# Redesigning a helical minibinder against a *Faecalibacterium prausnitzii* terminase, mutation by mutation

The target is a terminase from *Faecalibacterium prausnitzii*, possibly just one domain of it. Terminases are best known as the enzymes that package phage DNA into capsids. The binder is a 79-residue minibinder.

Target sequence: MAKRMKTVPTCEKYRQELQEIEDAAKAANCDTNFLYRTTLDRYVTQLDLLTNAQDDMNKNGLTVRKITPRGAEVEVANPAIQIYNQTASAANSTVSTLLRIVQTFKFMAAKADEADEDDEL

Starting binder sequence: SEKEEIVEAFKEAKRKGDPKALKELLVEVFDYLEQSPNEPDEEIDKIIDRLLDLLMEYLKSNDEEIFEELVRFVEEILQ

This is the structural model for those sequences.
Amino acid sequence: MAKRMKTVPTCEKYRQELQEIEDAAKAANCDTNFLYRTTLDRYVTQLDLLTNAQDDMNKNGLTVRKITPRGAEVEVANPAIQIYNQTASAANSTVSTLLRIVQTFKFMAAKADEADEDDEL
Amino acid sequence: SEKEEIVEAFKEAKRKGDPKALKELLVEVFDYLEQSPNEPDEEIDKIIDRLLDLLMEYLKSNDEEIFEELVRFVEEILQ
């Protein structure tokens, strides 16, 4: 199955969410920061994997056939189910960390501004 | 070694009391971690989360014991 057949690219599917994160990072002056960029890249990769696993389940269903050690054919869970669940867990972790990075840089900027408050804003 | 240099830079940044230097050193720690090939995403996230928690607690409290814990954690990561 080619990626382009029935799927929306990951960036487009999550475009609004990713734009909101990028806007927050720009406001915190960390949008070019290497920690932010690499964590964002991990998150985008995870969203792409989620999309691919969902597409596999949509195409192939929730079960696939496998041969038992005795040679019989049985239906077992599609491996994409486990990949989806593990990747969803990782994506929740990574987006949380990504937002914490943004908040930390925002806090450090605010703390530096407190040191300069004598100069009026 | 590079990791020993990063740890010593942390200790120097603490002596200066310079928040901008601490921010830049955290970036260097994370750049070093990115070059490490083999951690699952959730483990990388846990490391980042812990570093950010310790940094935030230090910046809010100025508790030197928290800063010492931050340095020890960096040393542990960089082993």
């Amino acid at each position: 199955m080619a990626k382009r057949m029935k799927t929306v690219p990951t960036c487009e599917k999550y475009r609004q969410e990713l734009q909101e994160i990028e806007d927050a990072a720009k406001a915190a002056n960390c949008d070019t920061n290497f920690l932010y960029r690499t964590t964002l890249d991990r998150y985008v990769t995870q969203l792409d994997l989620l999309t691919n696993a969902q597409d596999d389940m949509n195409k192939n269903g929730l079960t696939v056939r496998k041969i038992t050690p005795r040679g019989a054919e049985v239906e077992v869970a599609n491996p994409a189910i486990q990949i989806y669940n593990q990747t969803a867990s990782a994506a929740n972790s990574t987006v949380s960390t990504l937002l914490r990075i943004v908040q930390t840089f925002k806090f450090m900027a605010a703390k530096a501004d407190e040191a300069d408050e004598d100069d009026e804003l | 070694s590079e990791k020993e240099e990063i740890v010593e830079a942390f200790k120097e940044a603490k002596r200066k009391g310079d928040p901008k230097a601490l921010k830049e050193l955290l970036v260097e720690v994370f750049d070093y971690l990115e070059q490490s090939p083999n951690e699952p995403d959730e483990e990388i996230d846990k490391i980042i989360d812990r570093l950010l928690d310790l940094l935030m607690e230090y910046l809010k409290s100025n508790d030197e014991e928290i800063f010492e814990e931050l340095v020890r954690f960096v040393e542990e990561i960089l082993q």

The site is almost entirely helical and uses two stretches of the target. One runs from Asn33 to Gln46, the other from Ser89 to Ala112. Its character changes along the surface: Phe34, Leu35, Ile101, Phe105, Phe107 and Met108 are greasy, Ser89, Ser93, Thr94 and Thr97 are small and mostly polar, and Arg42, Arg100 and Lys111 carry positive charge. The binder meets it with its second and third helices.

All structures and all verdicts on binding here came from a structure prediction model's confidence in the interface; nothing was tested in the lab. Each round changed the best design so far, which I call the reference.

## P19Y

Pro19 sat on the binder's helix 2 and had no lasting contact with the target. This mutation put a large aromatic residue there.

The P19Y variant was predicted to bind the target better, so it became the reference. Tyr19 now lay against the target's Lys111. Probably the larger side chain simply gave the binder something to touch with at a spot that had been idle.

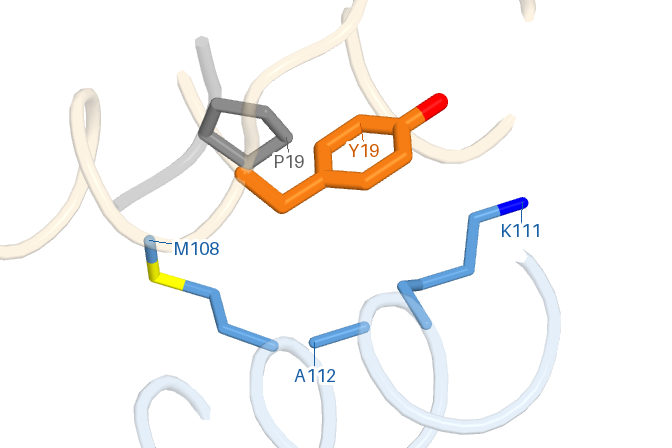
P19Y beside the target's Met108, Lys111 and Ala112, with the old side chain in gray, the new one in orange and the target's residues in blue. Dashes in these pictures mark polar contacts in a single prediction; only those that persist from model to model count as bonds in the text.

## D41N/L55K

Both residues are on helix 3. Asp41 formed a salt bridge with the target's Arg42 and a hydrogen bond to Gln46, while Leu55 rested on Met108. The round made the first neutral and the second positively charged.

log: mut=D41N/L55K vs ref=the running best -> worse (predicted, by a wide margin). The reference stayed. The model no longer settled on a trustworthy placement, so there were no new contacts to read. Losing a charge opposite Arg42 and putting one beside Met108 could both hurt, and the pair can't be separated.

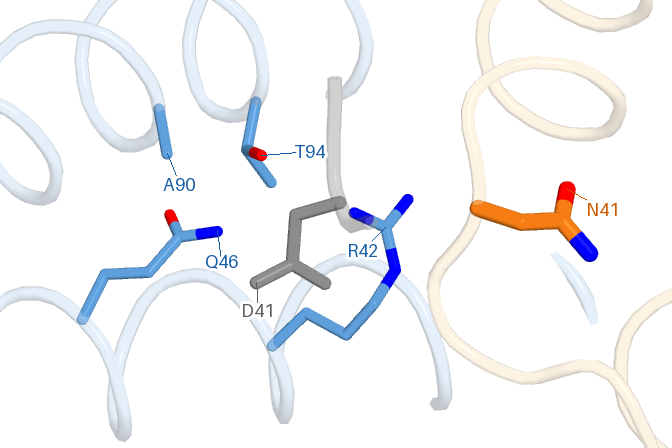
D41N laid onto the earlier design's pose, with the target's Arg42, Gln46, Ala90 and Thr94.

## Y19R/E42A

Tyr19 was touching Lys111. Glu42, on helix 3, hydrogen-bonded to the target's Ser89 and lay against Ser89 and Ala90. Here Tyr19 became a positive residue and Glu42 a small, nonpolar one.

Probably, Y19R/E42A leaves the binder binding the target much less tightly, going by the prediction, and it was dropped. Again the model gave no reliable pose. Arginine near Lys111 puts like charges together, and alanine can't replace glutamate's hydrogen bond, but the round doesn't say which mattered more.

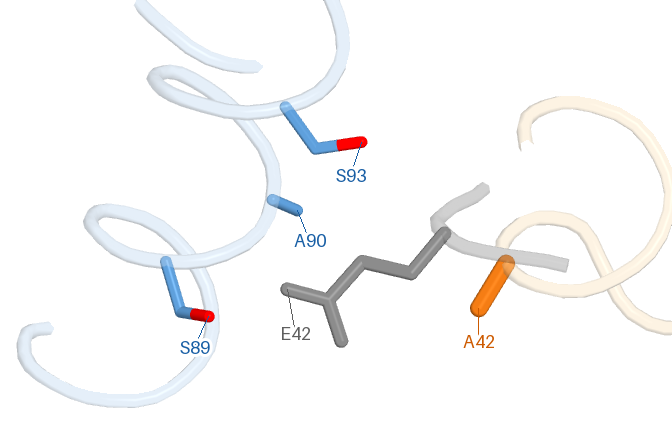
E42A laid onto the earlier design's pose, with the target's Ser89, Ala90 and Ser93.

## I44A

Ile44, on helix 3, had a single listed contact, against the target's Arg42. The mutation trimmed it to alanine.

I'd call I44A a clear loser for binding the target, as predicted, and the reference was kept. The interface could not be placed with confidence. Alanine offers less surface to Arg42, but one modest contact hardly accounts for so large a drop, so the contacts leave this one unexplained.

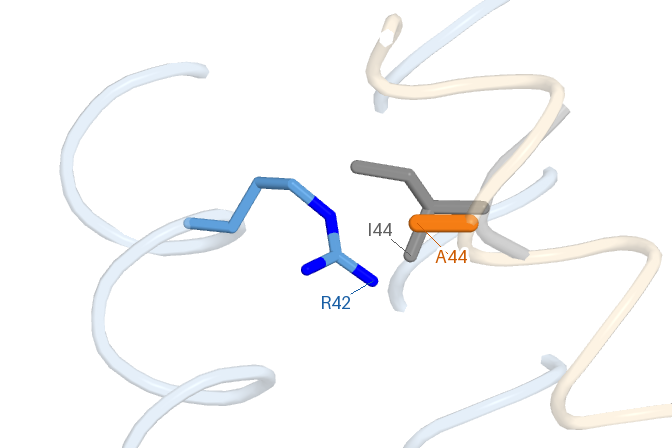
I44A beside the target's Arg42.

## Y19W

Back to position 19, where Tyr19 lay against Lys111. This mutation swapped one large aromatic residue for another.

The Y19W variant was predicted to bind the target far worse, so Tyr19 stayed. Trp19 lost Lys111 and made only a glancing contact with the target's Ala115. Being big and aromatic is apparently not enough here; the bulkier tryptophan seems to fit differently.

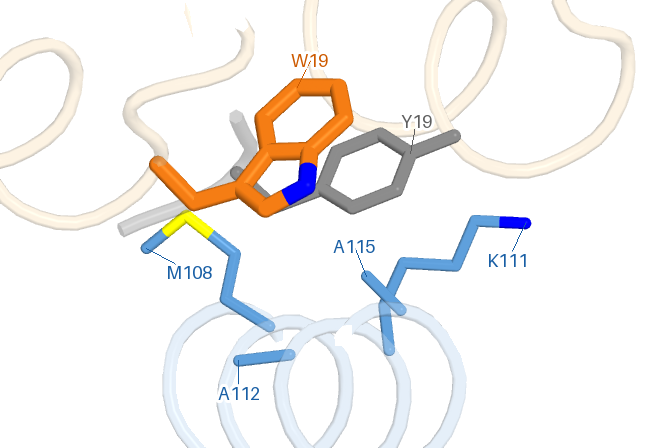
Y19W with the target's Met108, Lys111, Ala112 and Ala115.

## E42S

This round took Glu42 on its own. It still had its hydrogen bond to Ser89 and its contacts with Ser89 and Ala90, and the mutation replaced it with a short, uncharged polar residue.

log: mut=E42S vs ref=the running best -> worse (predicted). The reference was unchanged. Ser42 had no lasting contact with the target. Nearby, Asp45 lost its contact with Ser93, while Asp49 gained one with Thr97. The likely reason is length: serine is polar too, but too short to do glutamate's job.

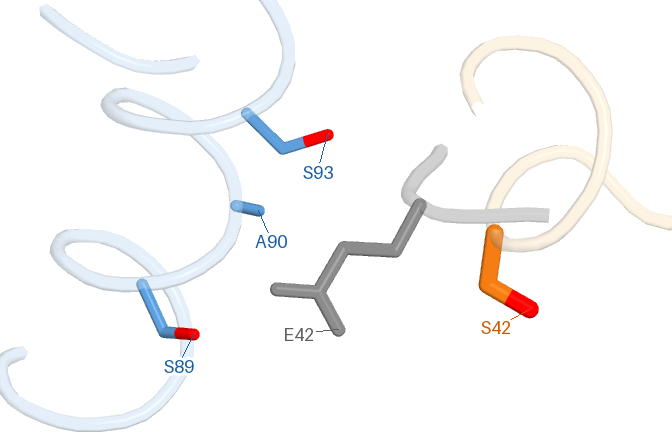
E42S with the target's Ser89, Ala90 and Ser93.

## Y19E

Position 19 once more, with Tyr19 still against Lys111. On paper, a glutamate might pair with that lysine's positive charge.

Probably, Y19E leaves the binder binding the target far less tightly, by the model's estimate, and it was not kept. No dependable pose came out, so there is no sign that the hoped-for pairing formed. What glutamate certainly lacks is tyrosine's aromatic surface, which may be what counts at this spot.

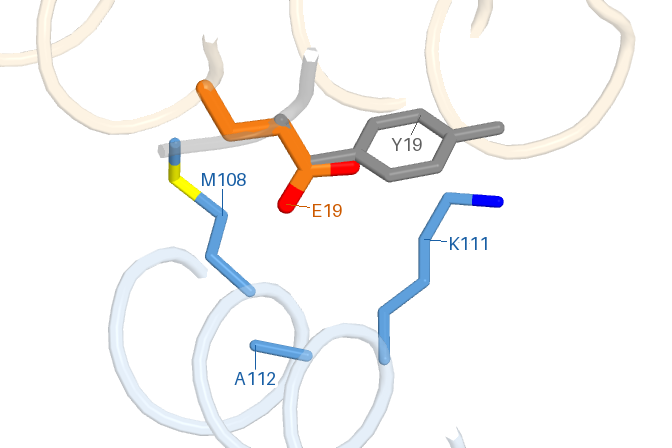
Y19E with the target's Met108, Lys111 and Ala112.

## D45N

Asp45, in the middle of helix 3, was busy. It had a salt bridge with Arg42, hydrogen bonds to Ser93 and Thr94, including Thr94's backbone, and contacts with Ser93, Thr94 and Thr97. The mutation removed its charge and kept nearly the same size.

I'd call D45N a winner for binding the target, as predicted, and it joined Tyr19 in the reference. Asn45 hydrogen-bonded to Arg42, Ser93 and Thr94 and still touched Thr94 and Thr97. Ile44 lost its contact with Arg42, with no visible penalty. A neutral polar group probably suits this mostly uncharged, polar patch.

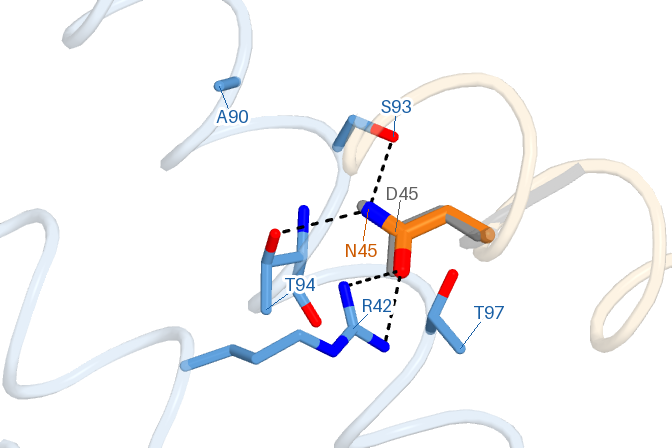
D45N with the target's Arg42, Ala90, Ser93, Thr94 and Thr97.

## D49T/D53N

These two helix 3 aspartates both faced Arg100. Asp49 formed a salt bridge with it, touched it and hydrogen-bonded to Thr97; Asp53 formed a second salt bridge. The round neutralized both.

The D49T/D53N variant was predicted to bind the target worse, and both aspartates stayed. Thr49 only grazed Thr97, and Asn53 kept a hydrogen bond to Arg100. The simplest reading is that Arg100 was left without a negative partner, though the two mutations can't be told apart.

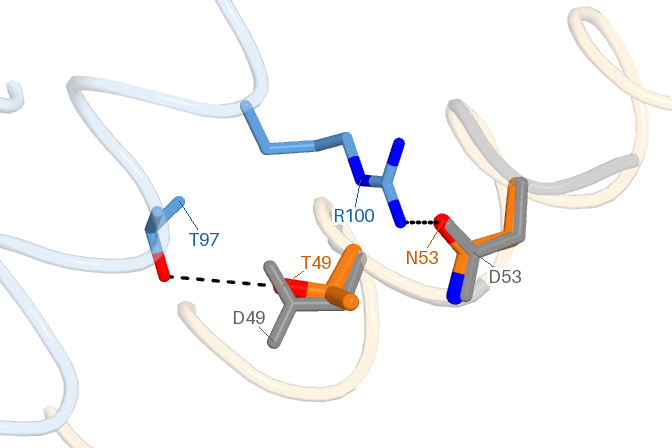
D49T and D53N with the target's Thr97 and Arg100.

## L26I/E34D

Both residues are on helix 2. Leu26 rested on the target's Phe105, and Glu34 had only slight contact with Phe34 and Thr38. Both swaps are conservative: one greasy residue for another, one acid for a shorter one.

log: mut=L26I/E34D vs ref=the running best -> better (predicted). Both mutations were carried forward. Oddly, the local contacts thinned: Ile26 lost Phe105 and just brushed Leu35, and Asp34 kept only a light touch on Phe34. Leu59 picked up a contact with Met108. That doesn't really explain the gain, and neither mutation can claim it alone.

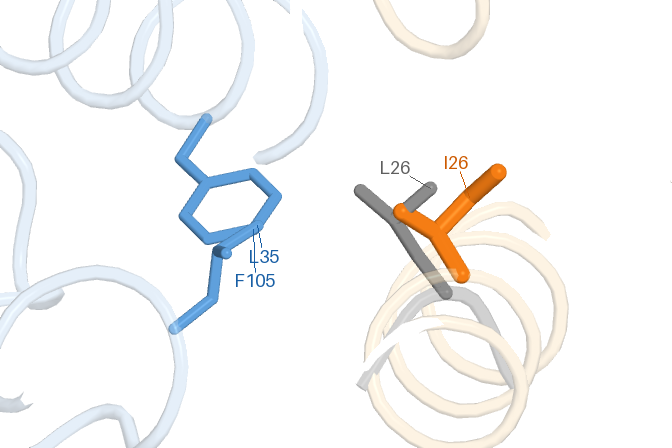
L26I with the target's Leu35 and Phe105.

## K23M/V27S

Still on helix 2, Lys23 lay along the target's Phe105 and Met108, and Val27 sat against Phe34. One became greasier, the other more polar.

Probably, K23M/V27S leaves the binder binding the target less tightly, if the prediction holds, so the reference stood. Met23 kept both contacts and added Thr104. Ser27 gave up Phe34 for a hydrogen bond to Asn33. Elsewhere, Leu59's backbone gained a hydrogen bond to Lys111 and Asp53 lost its contact with Arg100. Swapping greasy contact for a polar one beside Phe34 may be the cost, but the pairing leaves that open.

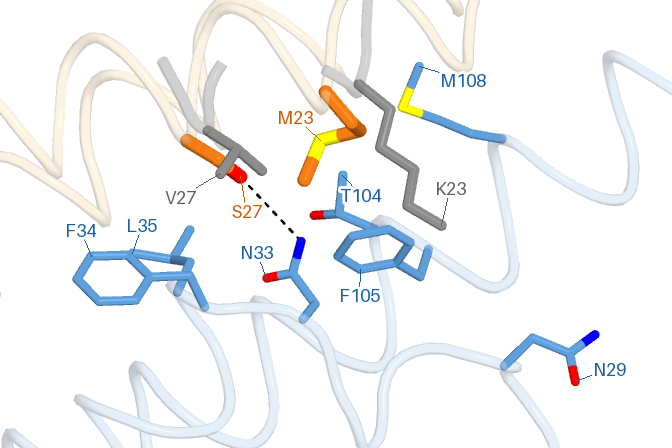
K23M and V27S with the target's Asn29, Asn33, Phe34, Leu35, Thr104, Phe105 and Met108.

## D31E

Asp31, on helix 2, touched Phe34. The mutation kept the negative charge and lengthened the side chain.

I'd call D31E neutral for binding the target, as predicted, and with no gain it was not adopted. Glu31 still touched Phe34, although Val27 lost its own contact there. Same charge, same neighbor: a small effect is unsurprising.

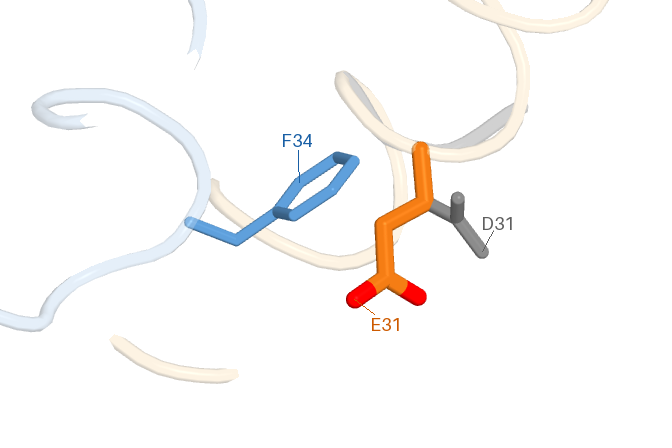
D31E with the target's Phe34.

## D41S/I48T

Both are on helix 3. Asp41 still held Arg42 by a salt bridge and Gln46 by a hydrogen bond, and Ile48 was nestled among Leu35, Thr97 and Ile101. Both became small hydroxyl residues.

The D41S/I48T variant was predicted to bind the target far worse, and it was set aside. Ser41 kept Gln46 but not the salt bridge. Thr48 touched the same three residues as before. On helix 2, Phe30 lost Phe34 and Thr38, and Val27 moved from Phe34 to Phe105. The missing charge opposite Arg42 is a plausible cause, but not an isolated one.

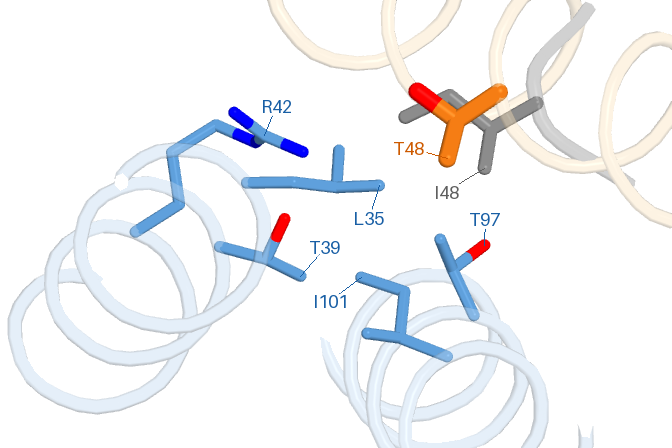
I48T with the target's Leu35, Thr39, Arg42, Thr97 and Ile101.

## V27S/I48T

I48T came back, this time alongside V27S. Val27 was against Phe34, and Ile48 against Leu35, Thr97 and Ile101.

log: mut=V27S/I48T vs ref=the running best -> worse (predicted). The reference held. Ser27 again hydrogen-bonded to Asn33, and Thr48 again kept its neighbors. Phe30 lost Thr38, and Asp41 still touched Arg42 but without the salt bridge. Both mutations put polarity where the binder had been greasy, which probably suits this area less well.

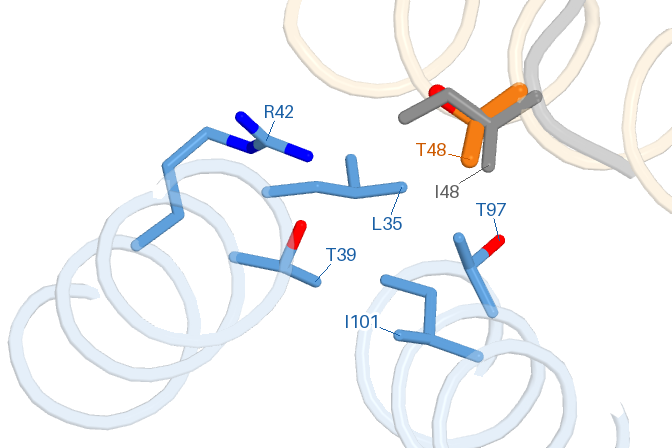
I48T, from the variant that also carries V27S, with the target's Leu35, Thr39, Arg42, Thr97 and Ile101.

## D53E

Asp53 touched Arg100 and formed a salt bridge with it. The mutation kept the charge on a longer side chain.

Probably, D53E leaves the binder binding the target just as tightly, according to the model, so the reference kept Asp53. Glu53 made only faint contact with Arg100. The retained negative charge may be why the looser contact cost nothing visible.

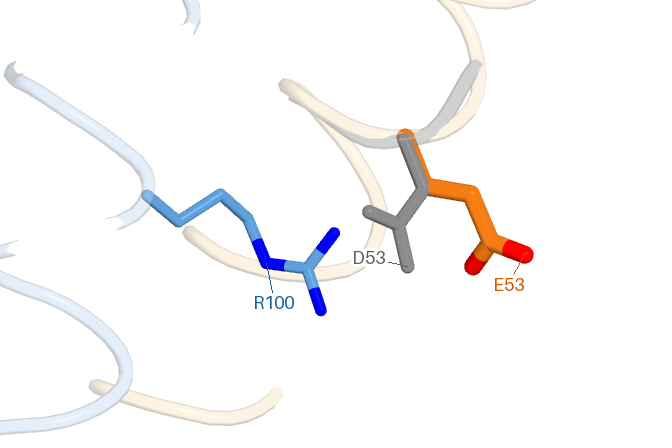
D53E with the target's Arg100.

## K23H

Lys23 was still lying against Phe105 and Met108. This mutation replaced it with a shorter, aromatic residue.

I'd call K23H a loser for binding the target, as predicted, and Lys23 remained. His23 touched Thr104, Phe105 and Met108, so contact at the position itself did not shrink. Leu55 lost Met108, which is the only clue, and a thin one.

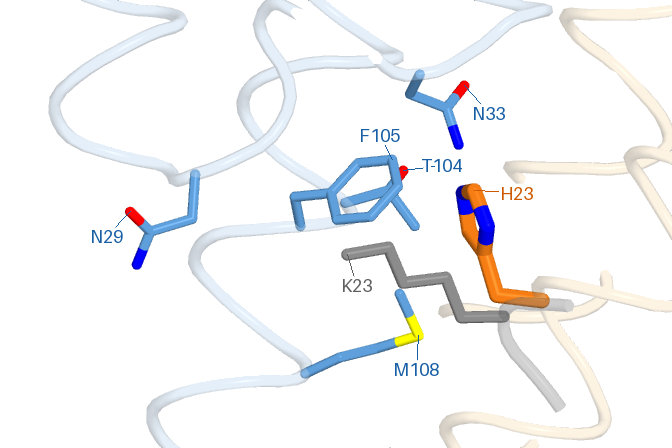
K23H with the target's Asn29, Asn33, Thr104, Phe105 and Met108.

## L52E

Leu52, on helix 3, rested on Arg100, Ile101 and Thr104. The mutation put a negative charge there.

The L52E variant was predicted to bind the target far worse, and the leucine was kept. The model found no pose it could trust. Arg100 is close by, but that evidently didn't compensate, probably because a charged group is a poor neighbor for Ile101.

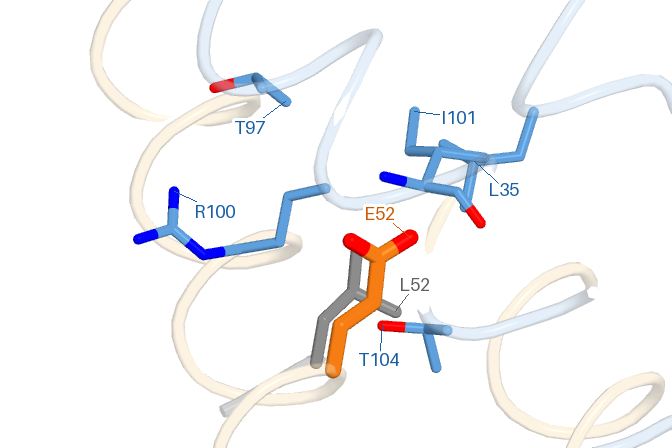
L52E laid onto the earlier design's pose, with the target's Leu35, Thr97, Arg100, Ile101 and Thr104.

## D31E/L59F

D31E returned with a helix 3 partner. Asp31 touched Phe34, and Leu59 sat on Phe107 and Met108. The second mutation made that greasy residue larger and aromatic.

log: mut=D31E/L59F vs ref=the running best -> worse (predicted). The reference was left as it was. Glu31 and Phe59 kept their old contacts, Val27 gained Phe105, and Lys60 lost Phe107. Since D31E alone made little difference, L59F is the likelier culprit, perhaps because the ring is bulkier.

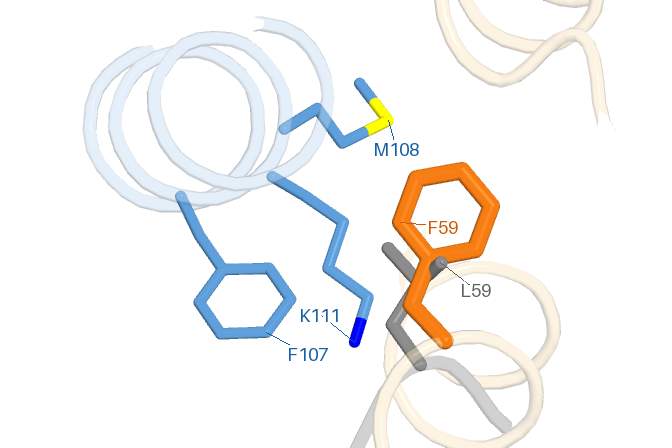
L59F with the target's Phe107, Met108 and Lys111.

## Where it ended up

The best design carries P19Y, L26I, E34D and D45N, and it was predicted to bind far better than the starting binder.

Final binder sequence: SEKEEIVEAFKEAKRKGDYKALKELIVEVFDYLDQSPNEPDEEINKIIDRLLDLLMEYLKSNDEEIFEELVRFVEEILQ

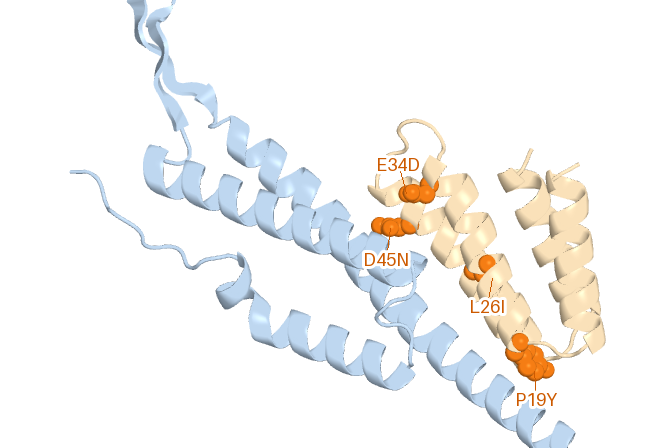
The whole final complex, with the target in pale blue, the binder in pale orange, and the side chains that differ from the start as orange spheres.

## What this target wants from a binder

The predictions favor a helix 3 that changes character to match the target. At its start, keep Glu42: it reaches Ser89, and serine did not replace it. Asp41 looks valuable opposite Arg42, though it was only ever changed along with something else. At 45, choose a neutral polar residue; asparagine served the Ser93/Thr94 patch better than aspartate. Near Arg100, keep negative charge at 49 and 53. Glutamate was fine at 53, but losing both charges together was not.

Between and beyond those, stay greasy. Leu52 should not become charged, and Leu59 seems better as leucine than phenylalanine. Ile48 and Val27 probably belong here too, though only paired changes speak to them. Ile44 should not be cut to alanine, for reasons the contacts don't show.

On helix 2, position 19 wants tyrosine specifically: tryptophan, glutamate and, in a paired change, arginine all fared much worse. Lys23 is best left alone, since neither histidine nor, in a pair, methionine helped. Position 31 accepts either acid. Isoleucine at 26 and aspartate at 34 are worth keeping as a pair, with the credit between them unsettled.

The main thing to avoid is judging a mutation by its contact list alone: several variants kept their neighbors and were still predicted to bind worse.